Designing a minibinder against Centrin-2

A phenylalanine on a Centrin-2 helix marks this site, its aromatic ring part of a surface of leucines, isoleucines and methionines, alongside a more polar loop. The binder is a three-helix miniprotein of 65 residues. Every structure and binding effect described here is computed, and none is measured.

Target sequence: MRIDDLTENDIKQIRKSFKLFEESNDGYINTSNLGNALRWLKLIPSEAEIGALREALDPNNTGRLTWDRFLVAAAEIWFATPQQLNSHLWHAFIVFDPDLKGVIPADVMKEILLTYGTEPIPEKEADKLIKKFLNPYHQVEYSFMINMLTR

Starting binder: MSRRAERAVERLADALLTGAPPEEILSAFIDFLAAFLSEGGDDPFEEIKEYWSELWRYIRRRLRR

The predicted pose of the binder on its target:
């Protein structure tokens, strides 16, 4: 179910995390690294969520998670909290912020606000929004905006 | 919530869940902002937050199925 809602790009990113944490190149990650592997994907699971996933996916305490089980864990957290939505929305700015620093120049953000929608934001409202999240270097911190929307 | 706002919530949710191309997610996000900023109020940022919460609830309900 939840795995079926992941895109190919999502699965590719999840696989990168699995390969990074697959220390022995043997098809397993250490269950103790489940939290760190999810955090590498910019997911923010609680300790309670990590514990529940470990009980469900490594019930015999083998210490090892296969790709299939890691994929299930990632899918559960991918859709469970607003932070996963933040990750997808943050990556939507990749054309304008290819290093994903979380900031873009104010004039670039204004162009996005005025032109990217089917019904663009009025210029006055775009200016208000930009001013709210502008840093001292005339960049809009869109990552902070997204995080504040989703707390 | 207006029908415009409901459609904007659903379109952004679907784009995020399906991993649409970046430009489509941005377009859906801008339409989401536009729908709620156009409805006005003393604090449009607070209103956007409420609709972002509705987006999150919609996604949670969809995932439970």
């Amino acid at each position: 179910m939840r795995i079926d809602d992941l895109t190919e790009n999502d699965i590719k990113q999840i696989r990168k995390s699995f390969k990074l944490f697959e220390e022995s190149n043997d098809g397993y990650i250490n269950t103790s690294n489940l939290g760190n592997a999810l955090r590498w994907l910019k997911l923010i699971p609680s300790e309670a969520e990590i514990g529940a996933l470990r009980e469900a996916l490594d019930p015999n305490n083998t210490g090892r998670l296969t790709w299939d089980r890691f994929l299930v864990a990632a899918a559960e957290i991918w859709f469970a909290t607003p932070q996963q939505l933040n990750s997808h929305l943050w990556h939507a700015f990749i054309v304008f912020d290819p290093d994903l620093k979380g900031v873009i120049p104010a004039d670039v953000m204004k162009e996005i606000l005025l032109t990217y929608g089917t019904e663009p934001i009025p210029e006055k409202e775009a200016d208000k929004l930009i001013k709210k999240f502008l840093n001292p270097y005339h960049q809009v911190e869109y990552s902070f905006m997204i995080n504040m929307l989703t707390r | 919530m207006s029908r415009r706002a409901e459609r904007a919530v659903e379109r952004l949710a679907d784009a995020l869940l399906t991993g649409a191309p970046p430009e489509e997610i941005l377009s859906a996000f801008i339409d989401f902002l536009a729908a709620f900023l156009s409805e006005g109020g003393d604090d449009p940022f607070e209103e956007i937050k409420e609709y972002w919460s509705e987006l999150w609830r919609y996604i949670r309900r969809r995932l439970r199925r």

Each variant is made from the parent, the best design so far, and compared with it. All mutations are in the binder. Residues numbered above 65 belong to the target, and lower numbers belong to the binder unless stated otherwise.

1. Q: How does a variant with L33F, F45L, I48L and K49Q fare? A: It comes out behind in the prediction. The binder's Phe45 spans target Lys132, Phe133, Met148 and Leu149, whereas leucine keeps only Met148. Phe33 gains packing against Leu129 and Met145, Leu48 adds Met148, and Gln49 removes a positive charge near Arg151, but these apparent gains may not repay the loss of the ring.

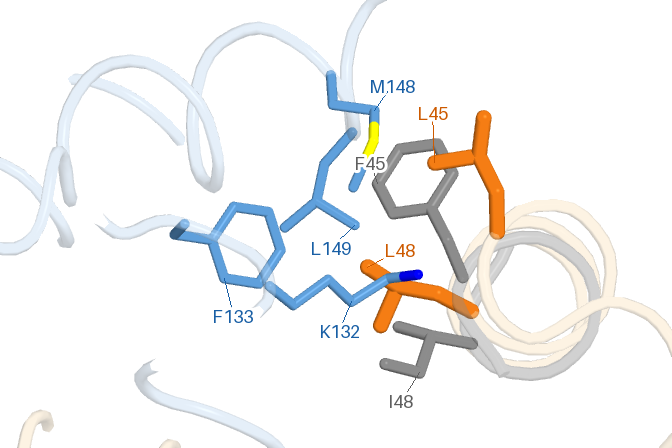
F45L and I48L beside target Lys132, Phe133, Met148 and Leu149, with old side chains gray, new ones orange and target residues blue. Throughout, dashed lines are the polar contacts of just the one model drawn; the text counts only contacts that most of the models share.

2. Q: What follows from L26A, I30L, D31Y and L33P? A: The variant ranks lower, and the binder shifts. Ala26 no longer reaches target Phe96 or Tyr116, and Tyr31 gives up the aspartate's hydrogen bonds to Thr118 and Glu119. Leu30 and Pro33 find new hydrophobic partners, though proline may also strain the second helix.

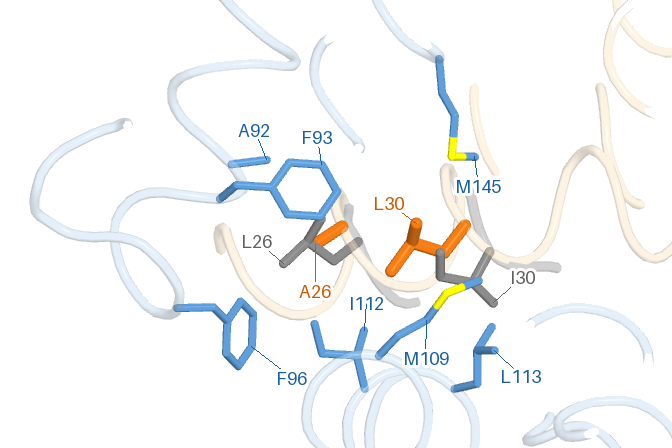
I30L and L26A with target Ala92, Phe93, Phe96, Ile112 and Leu113.

3. Q: Where do R4D, I30L, D31F and R65A place the design? A: It falls far behind, with no reliably predicted placement on the target. In the parent, Arg4 forms a salt bridge with target Glu119, and Asp31 hydrogen-bonds to the same loop. Aspartate at 4 could repel the glutamate, and a phenylalanine side chain cannot supply those hydrogen bonds.

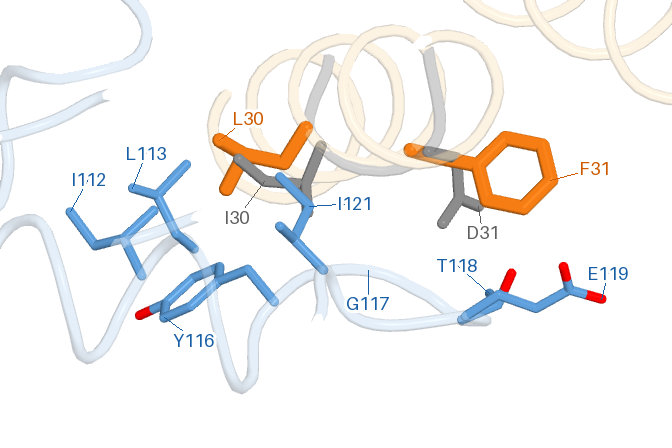
I30L and D31F laid onto the parent's pose, near target Ile112, Leu113, Thr118 and Glu119.

4. Q: How do R4H, F29I, D31E and I48V compare? A: They rank far lower, and the modelled complex is too uncertain to read. The parent's Phe29 lies against target Leu89, Phe93, Met145 and Leu149, a pocket that isoleucine may fill poorly. The loop partners Arg4 and Asp31 change too, so the cause remains open.

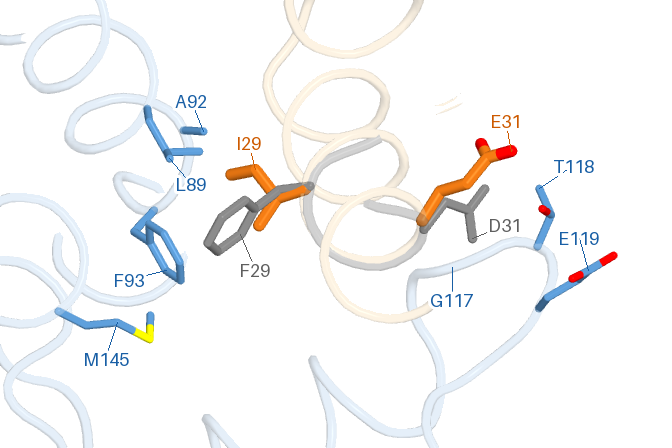
F29I and D31E laid onto the parent's pose, near target Leu89, Phe93, Thr118 and Glu119.

5. Q: What happens with L16M, F29E, L37F and L63F? A: The prediction puts this variant far behind and gives it no dependable pose. Glu29 is a plausible cause, since burying a carboxylate in the hydrophobic pocket around target Phe93 would be costly.

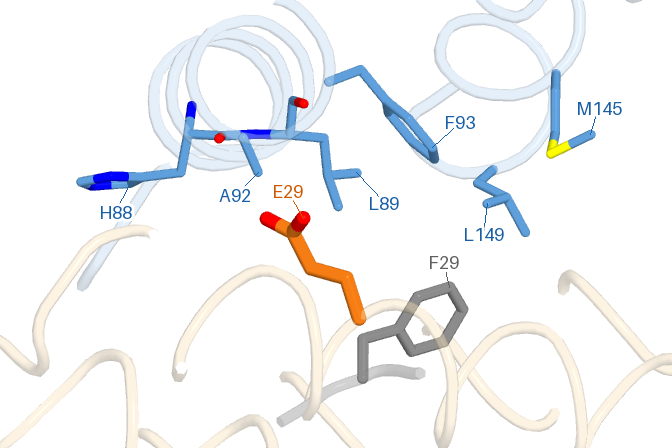
F29E among target Leu89, Phe93, Met145 and Leu149.

6. Q: How does the design respond to I30V, L37F, Y51G and L55V? A: It comes out far ahead in the prediction, and all four mutations carry forward. Val30 keeps the isoleucine's partners, while Phe37 extends from target Ile121 to Glu125 and Leu129. Val55 grazes Leu85, and Gly51 has no lasting contact. Elsewhere, Trp52 gains a hydrogen bond to Asn86, and Lys49 gains one to the Arg151 backbone. Broader packing by Phe37 may help, but no mutation can be credited alone.

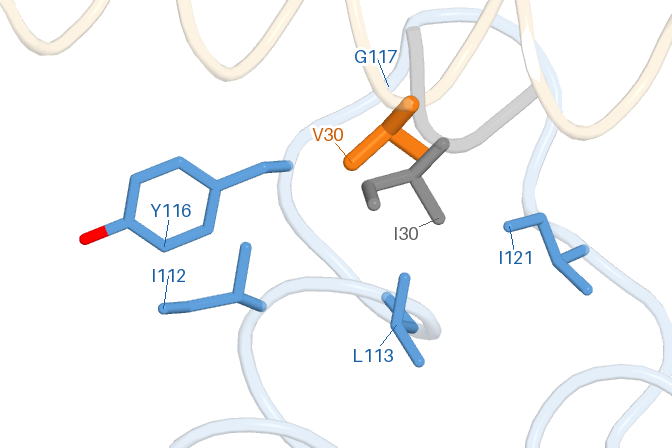
I30V beside target Ile112, Leu113, Gly117 and Ile121.

7. Q: What do L17F, P22E, F29Y and F45L do? A: The variant ranks far below its new parent. Phe45 now covers target Leu129, Lys132, Phe133, Met145, Met148 and Leu149, and leucine retains only Lys132. Glu22 also loses Val95, and the hydrogen bonds from Lys49 and Trp52 disappear. Uncovering the patch beneath position 45 probably contributes.

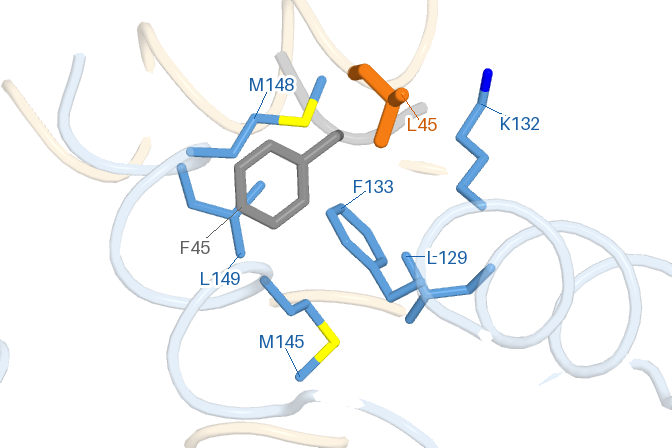
F45L with target Leu129, Lys132, Phe133 and Met148.

8. Q: Where does a variant carrying E23Y, D31Y, K49Y and W56M land? A: It lands behind the parent, in an altered pose. Tyr23 rests on target Tyr116, but Tyr49 loses the bond to Arg151 and Met56 leaves Thr81 for target Ile44. Tyr31 bonds to Glu119 without holding Gly117 or Thr118, so its bulk may force a different fit against the loop.

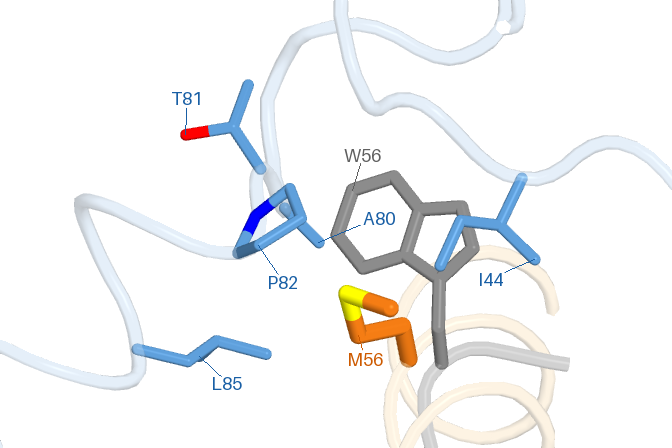
W56M near target Ile44, Thr81, Pro82 and Leu85.

9. Q: How do F29M, I48Y, I59M and R64E fare? A: Together they rank far lower. Met29 keeps target Leu89 and Phe93 but loses Met145, and Phe37 leaves Ile121. Tyr48 settles against Leu149, Met59 stays on Leu85, and Glu64 removes a like charge near target Lys42. A flexible methionine may brace the pocket less well than a ring.

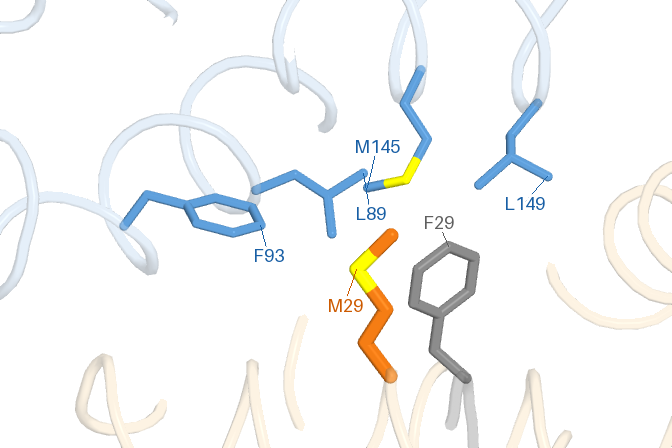
F29M among target Leu89, Phe93, Met145 and Leu149.

10. Q: What is the effect of A13R, A34V, F45R and L63A? A: The design drops far behind in the prediction, and the binder moves. Val34 still meets target Ile121, but Arg45 keeps only Phe133 and Met148 from the ring's broad footprint. A positive charge probably suits this largely hydrophobic patch poorly, especially beside Lys132.

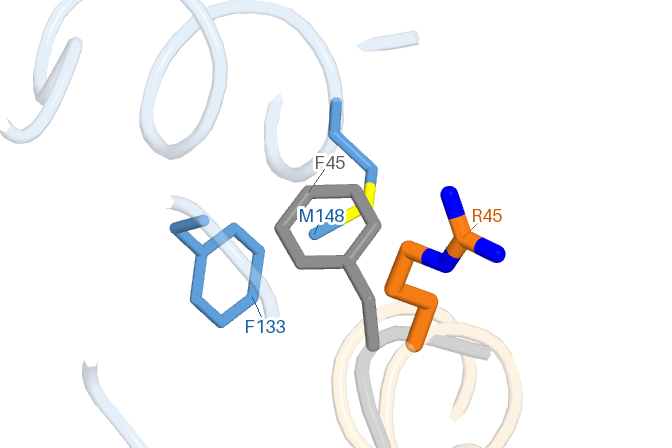
F45R beside target Phe133 and Met148.

11. Q: What about E6R, S27A, L33I and F45R? A: This variant ranks far lower, and no trustworthy arrangement emerges. Judging from the parent, Ala27 removes the hydroxyl that bonds to the backbone of target Tyr116, while Arg45 again puts charge where an aromatic ring lies. Either could contribute.

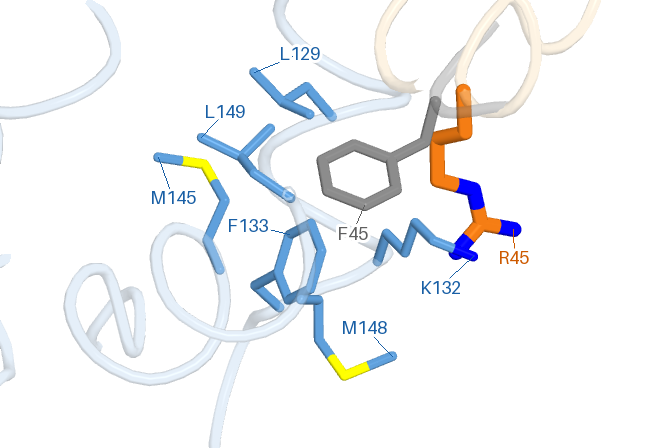
F45R laid onto the parent's pose, with target Lys132, Phe133, Met145 and Met148.

12. Q: How does the pair I59K and R60D compare? A: It comes out behind. Lys59 still lies against target Leu85, and position 60 has no persistent partner before or after. The contacts do not explain the result, although a leucine is generally a better neighbor for isoleucine than for lysine.

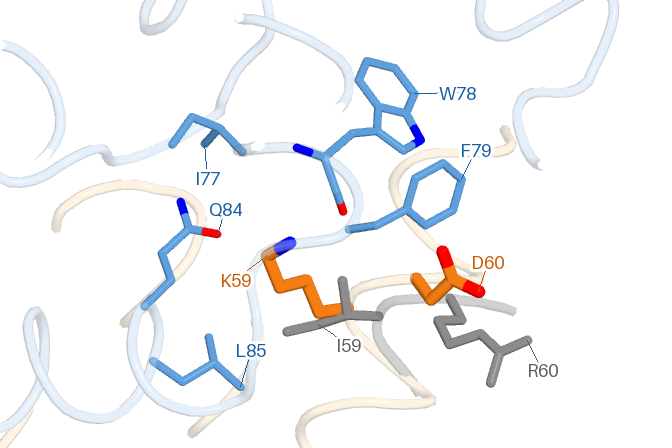
I59K and R60D near target Phe79, Gln84 and Leu85.

13. Q: What follows from F29E and F45I? A: The pair ranks far lower. Glu29 keeps target Leu89 but loses Phe93 and Met145, while Ile45 reaches only Lys132 and Leu149. Thinner hydrophobic packing is the likely reason, though the cost cannot be divided between the two lost rings.

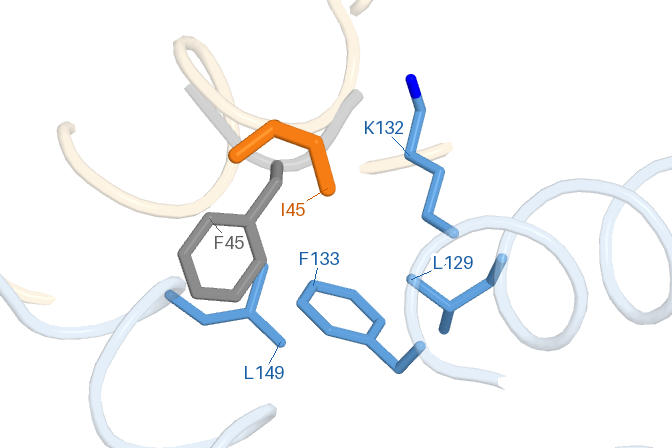
F45I with target Leu129, Lys132, Phe133 and Leu149.

14. Q: Where do I25H, D31H, A34L and F37H leave the design? A: It comes out about level, and the parent stays. In a shifted pose, His25 keeps target Ala92, His31 bonds to the Glu119 backbone, Leu34 meets Glu125, and His37 trades the phenylalanine's packing for a hydrogen bond to Lys132. Arg4 switches its salt bridge from Glu119 to Glu125. The new polar contacts may offset those lost.

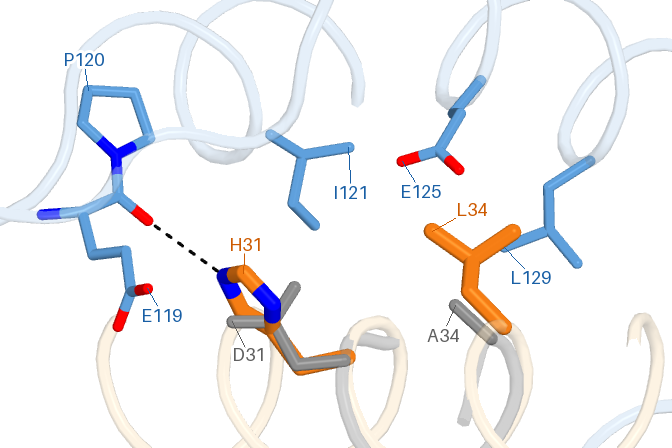
D31H and A34L near target Glu119, Ile121 and Glu125.

15. Q: What happens with R11E, E23F, F29Y and L63M? A: The ranking is essentially unchanged, and none is kept. Tyr29 holds target Leu89 and Phe93 but not Met145, and Phe45 loses part of its footprint. Positions 11 and 63 give up only faint contacts. Phe23 now leans on Tyr116, which may compensate.

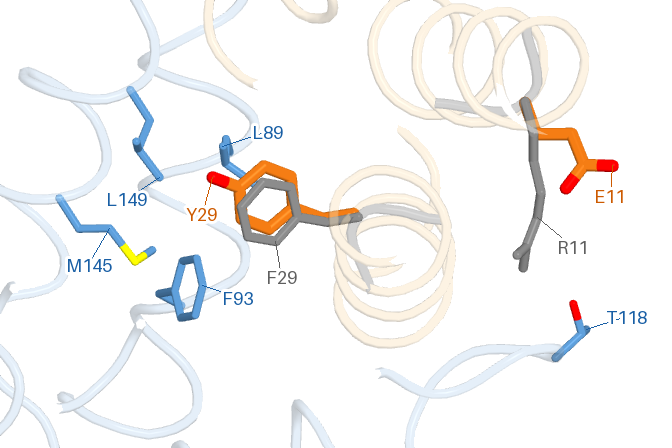
F29Y and R11E with target Leu89, Phe93, Thr118 and Met145.

16. Q: How does the pair E23P and R65Q fare? A: It ranks higher and becomes the parent. Pro23 only brushes target Tyr116, as the glutamate does, and position 65 makes no lasting contact either way, so the contacts offer no explanation. Proline near the start of the second helix might steady the local backbone.

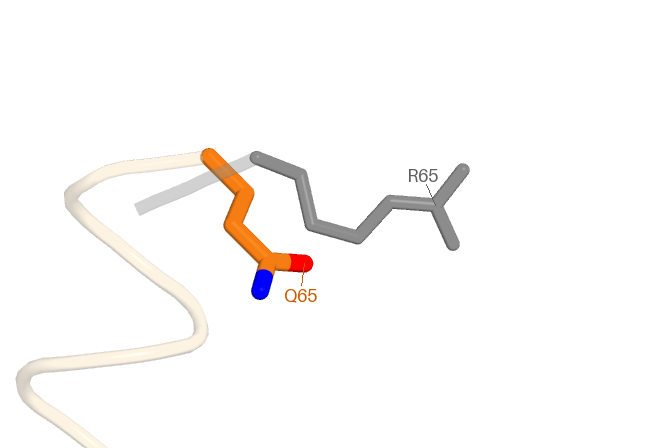
R65Q, with no target residue close enough to be drawn.

17. Q: What do T18I, S27A, F29Y and D43E do? A: They put the variant behind in the prediction. Ala27 loses the hydrogen bond to the backbone of target Tyr116. Tyr29 again lacks Met145, and Phe45 loses Phe133 and Met145, suggesting that the added hydroxyl disturbs nearby packing. Ile18 and Glu43 have no regular target partners.

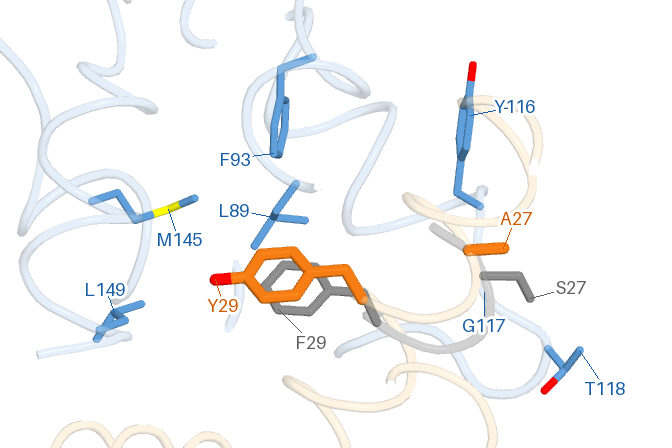
F29Y and S27A near target Leu89, Phe93, Tyr116 and Gly117.

18. Q: How do S27T and W52Y compare with the parent? A: They rank lower. Thr27 touches target Gly117 but drops the serine's bond to Tyr116. Tyr52 preserves the hydrogen bond to Asn86 and meets Leu149 and Thr150, yet loses Leu85 and Leu89. Either the serine's bond or the tryptophan's breadth may matter.

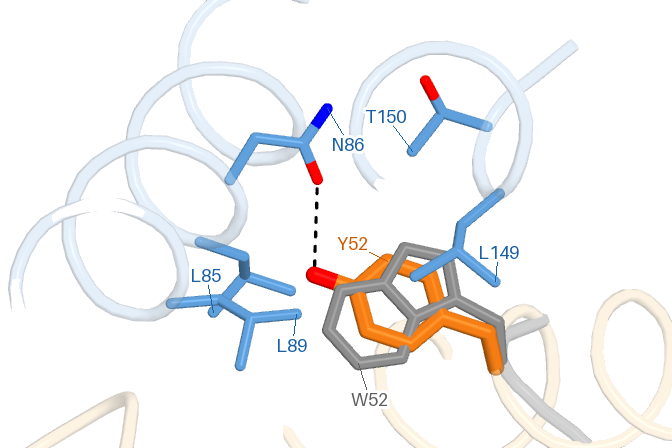
W52Y among target Leu85, Asn86, Leu89 and Leu149.

19. Q: What is the effect of R4K and D31I? A: The variant comes out far behind, with the binder displaced. Lys4 fails to keep the salt bridge to target Glu119 despite its charge. Ile31 loses the hydrogen bonds to Thr118 and Glu119 and merely skims Leu113 and Ile121. Together, the changes suggest that a polar hold on this loop helps position the binder.

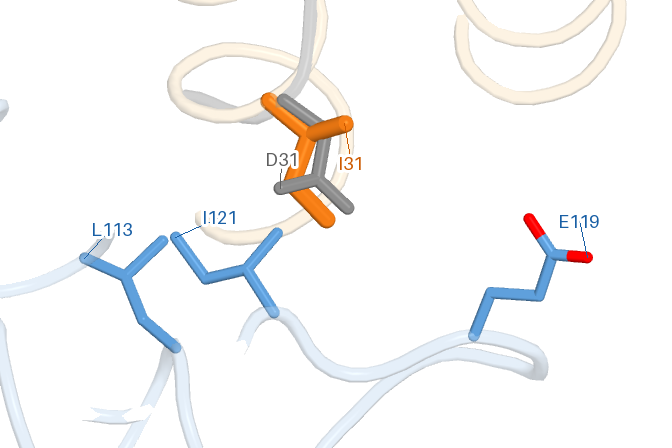
D31I beside target Leu113, Glu119 and Ile121.

The best design overall is variant 16, which carries E23P, I30V, L37F, Y51G, L55V and R65Q. It ranks far higher than the start, and its interface is predicted with confidence.

Final binder: MSRRAERAVERLADALLTGAPPPEILSAFVDFLAAFFSEGGDDPFEEIKEGWSEVWRYIRRRLRQ

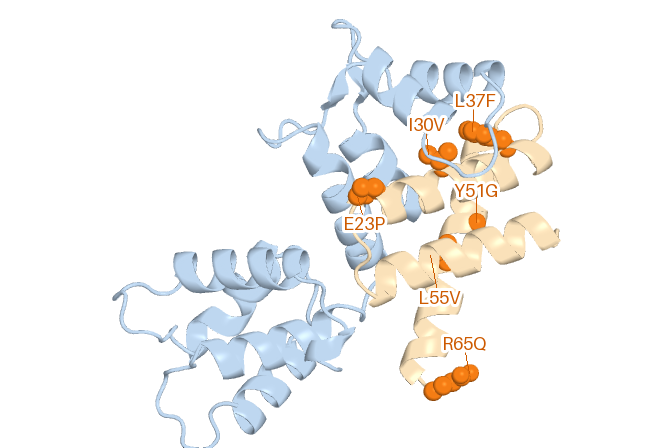
The final complex, with the target pale blue, the binder pale orange and side chains that differ from the start as orange spheres.

Against this target, the predictions favor broad aromatic side chains over the hydrophobic surface. The binder's Phe29 fits target Leu89, Phe93 and Met145, and Phe45 covers the patch around Phe133 and Met148. Trp52 joins packing against Leu85, Leu89 and Leu149 with a hydrogen bond to Asn86. Leu26, Val30 and Phe37 extend the hydrophobic face, although their separate contributions are untested and a variant with histidine at 37 holds level.

At the target's loop, the predictions favor polar partners: Ser27 for the Tyr116 backbone, Asp31 for Thr118 and the Glu119 backbone, and Arg4 for the Glu119 side chain. Histidine at 31 appears in a level variant, as does tyrosine at 29, though other Tyr29 variants rank lower. Bearing in mind that every variant combines mutations, the predictions weigh against charged or aliphatic replacements at 29 and 45, bulky hydrophobic residues at 31, and changes that remove the loop's hydrogen bonds without supplying others.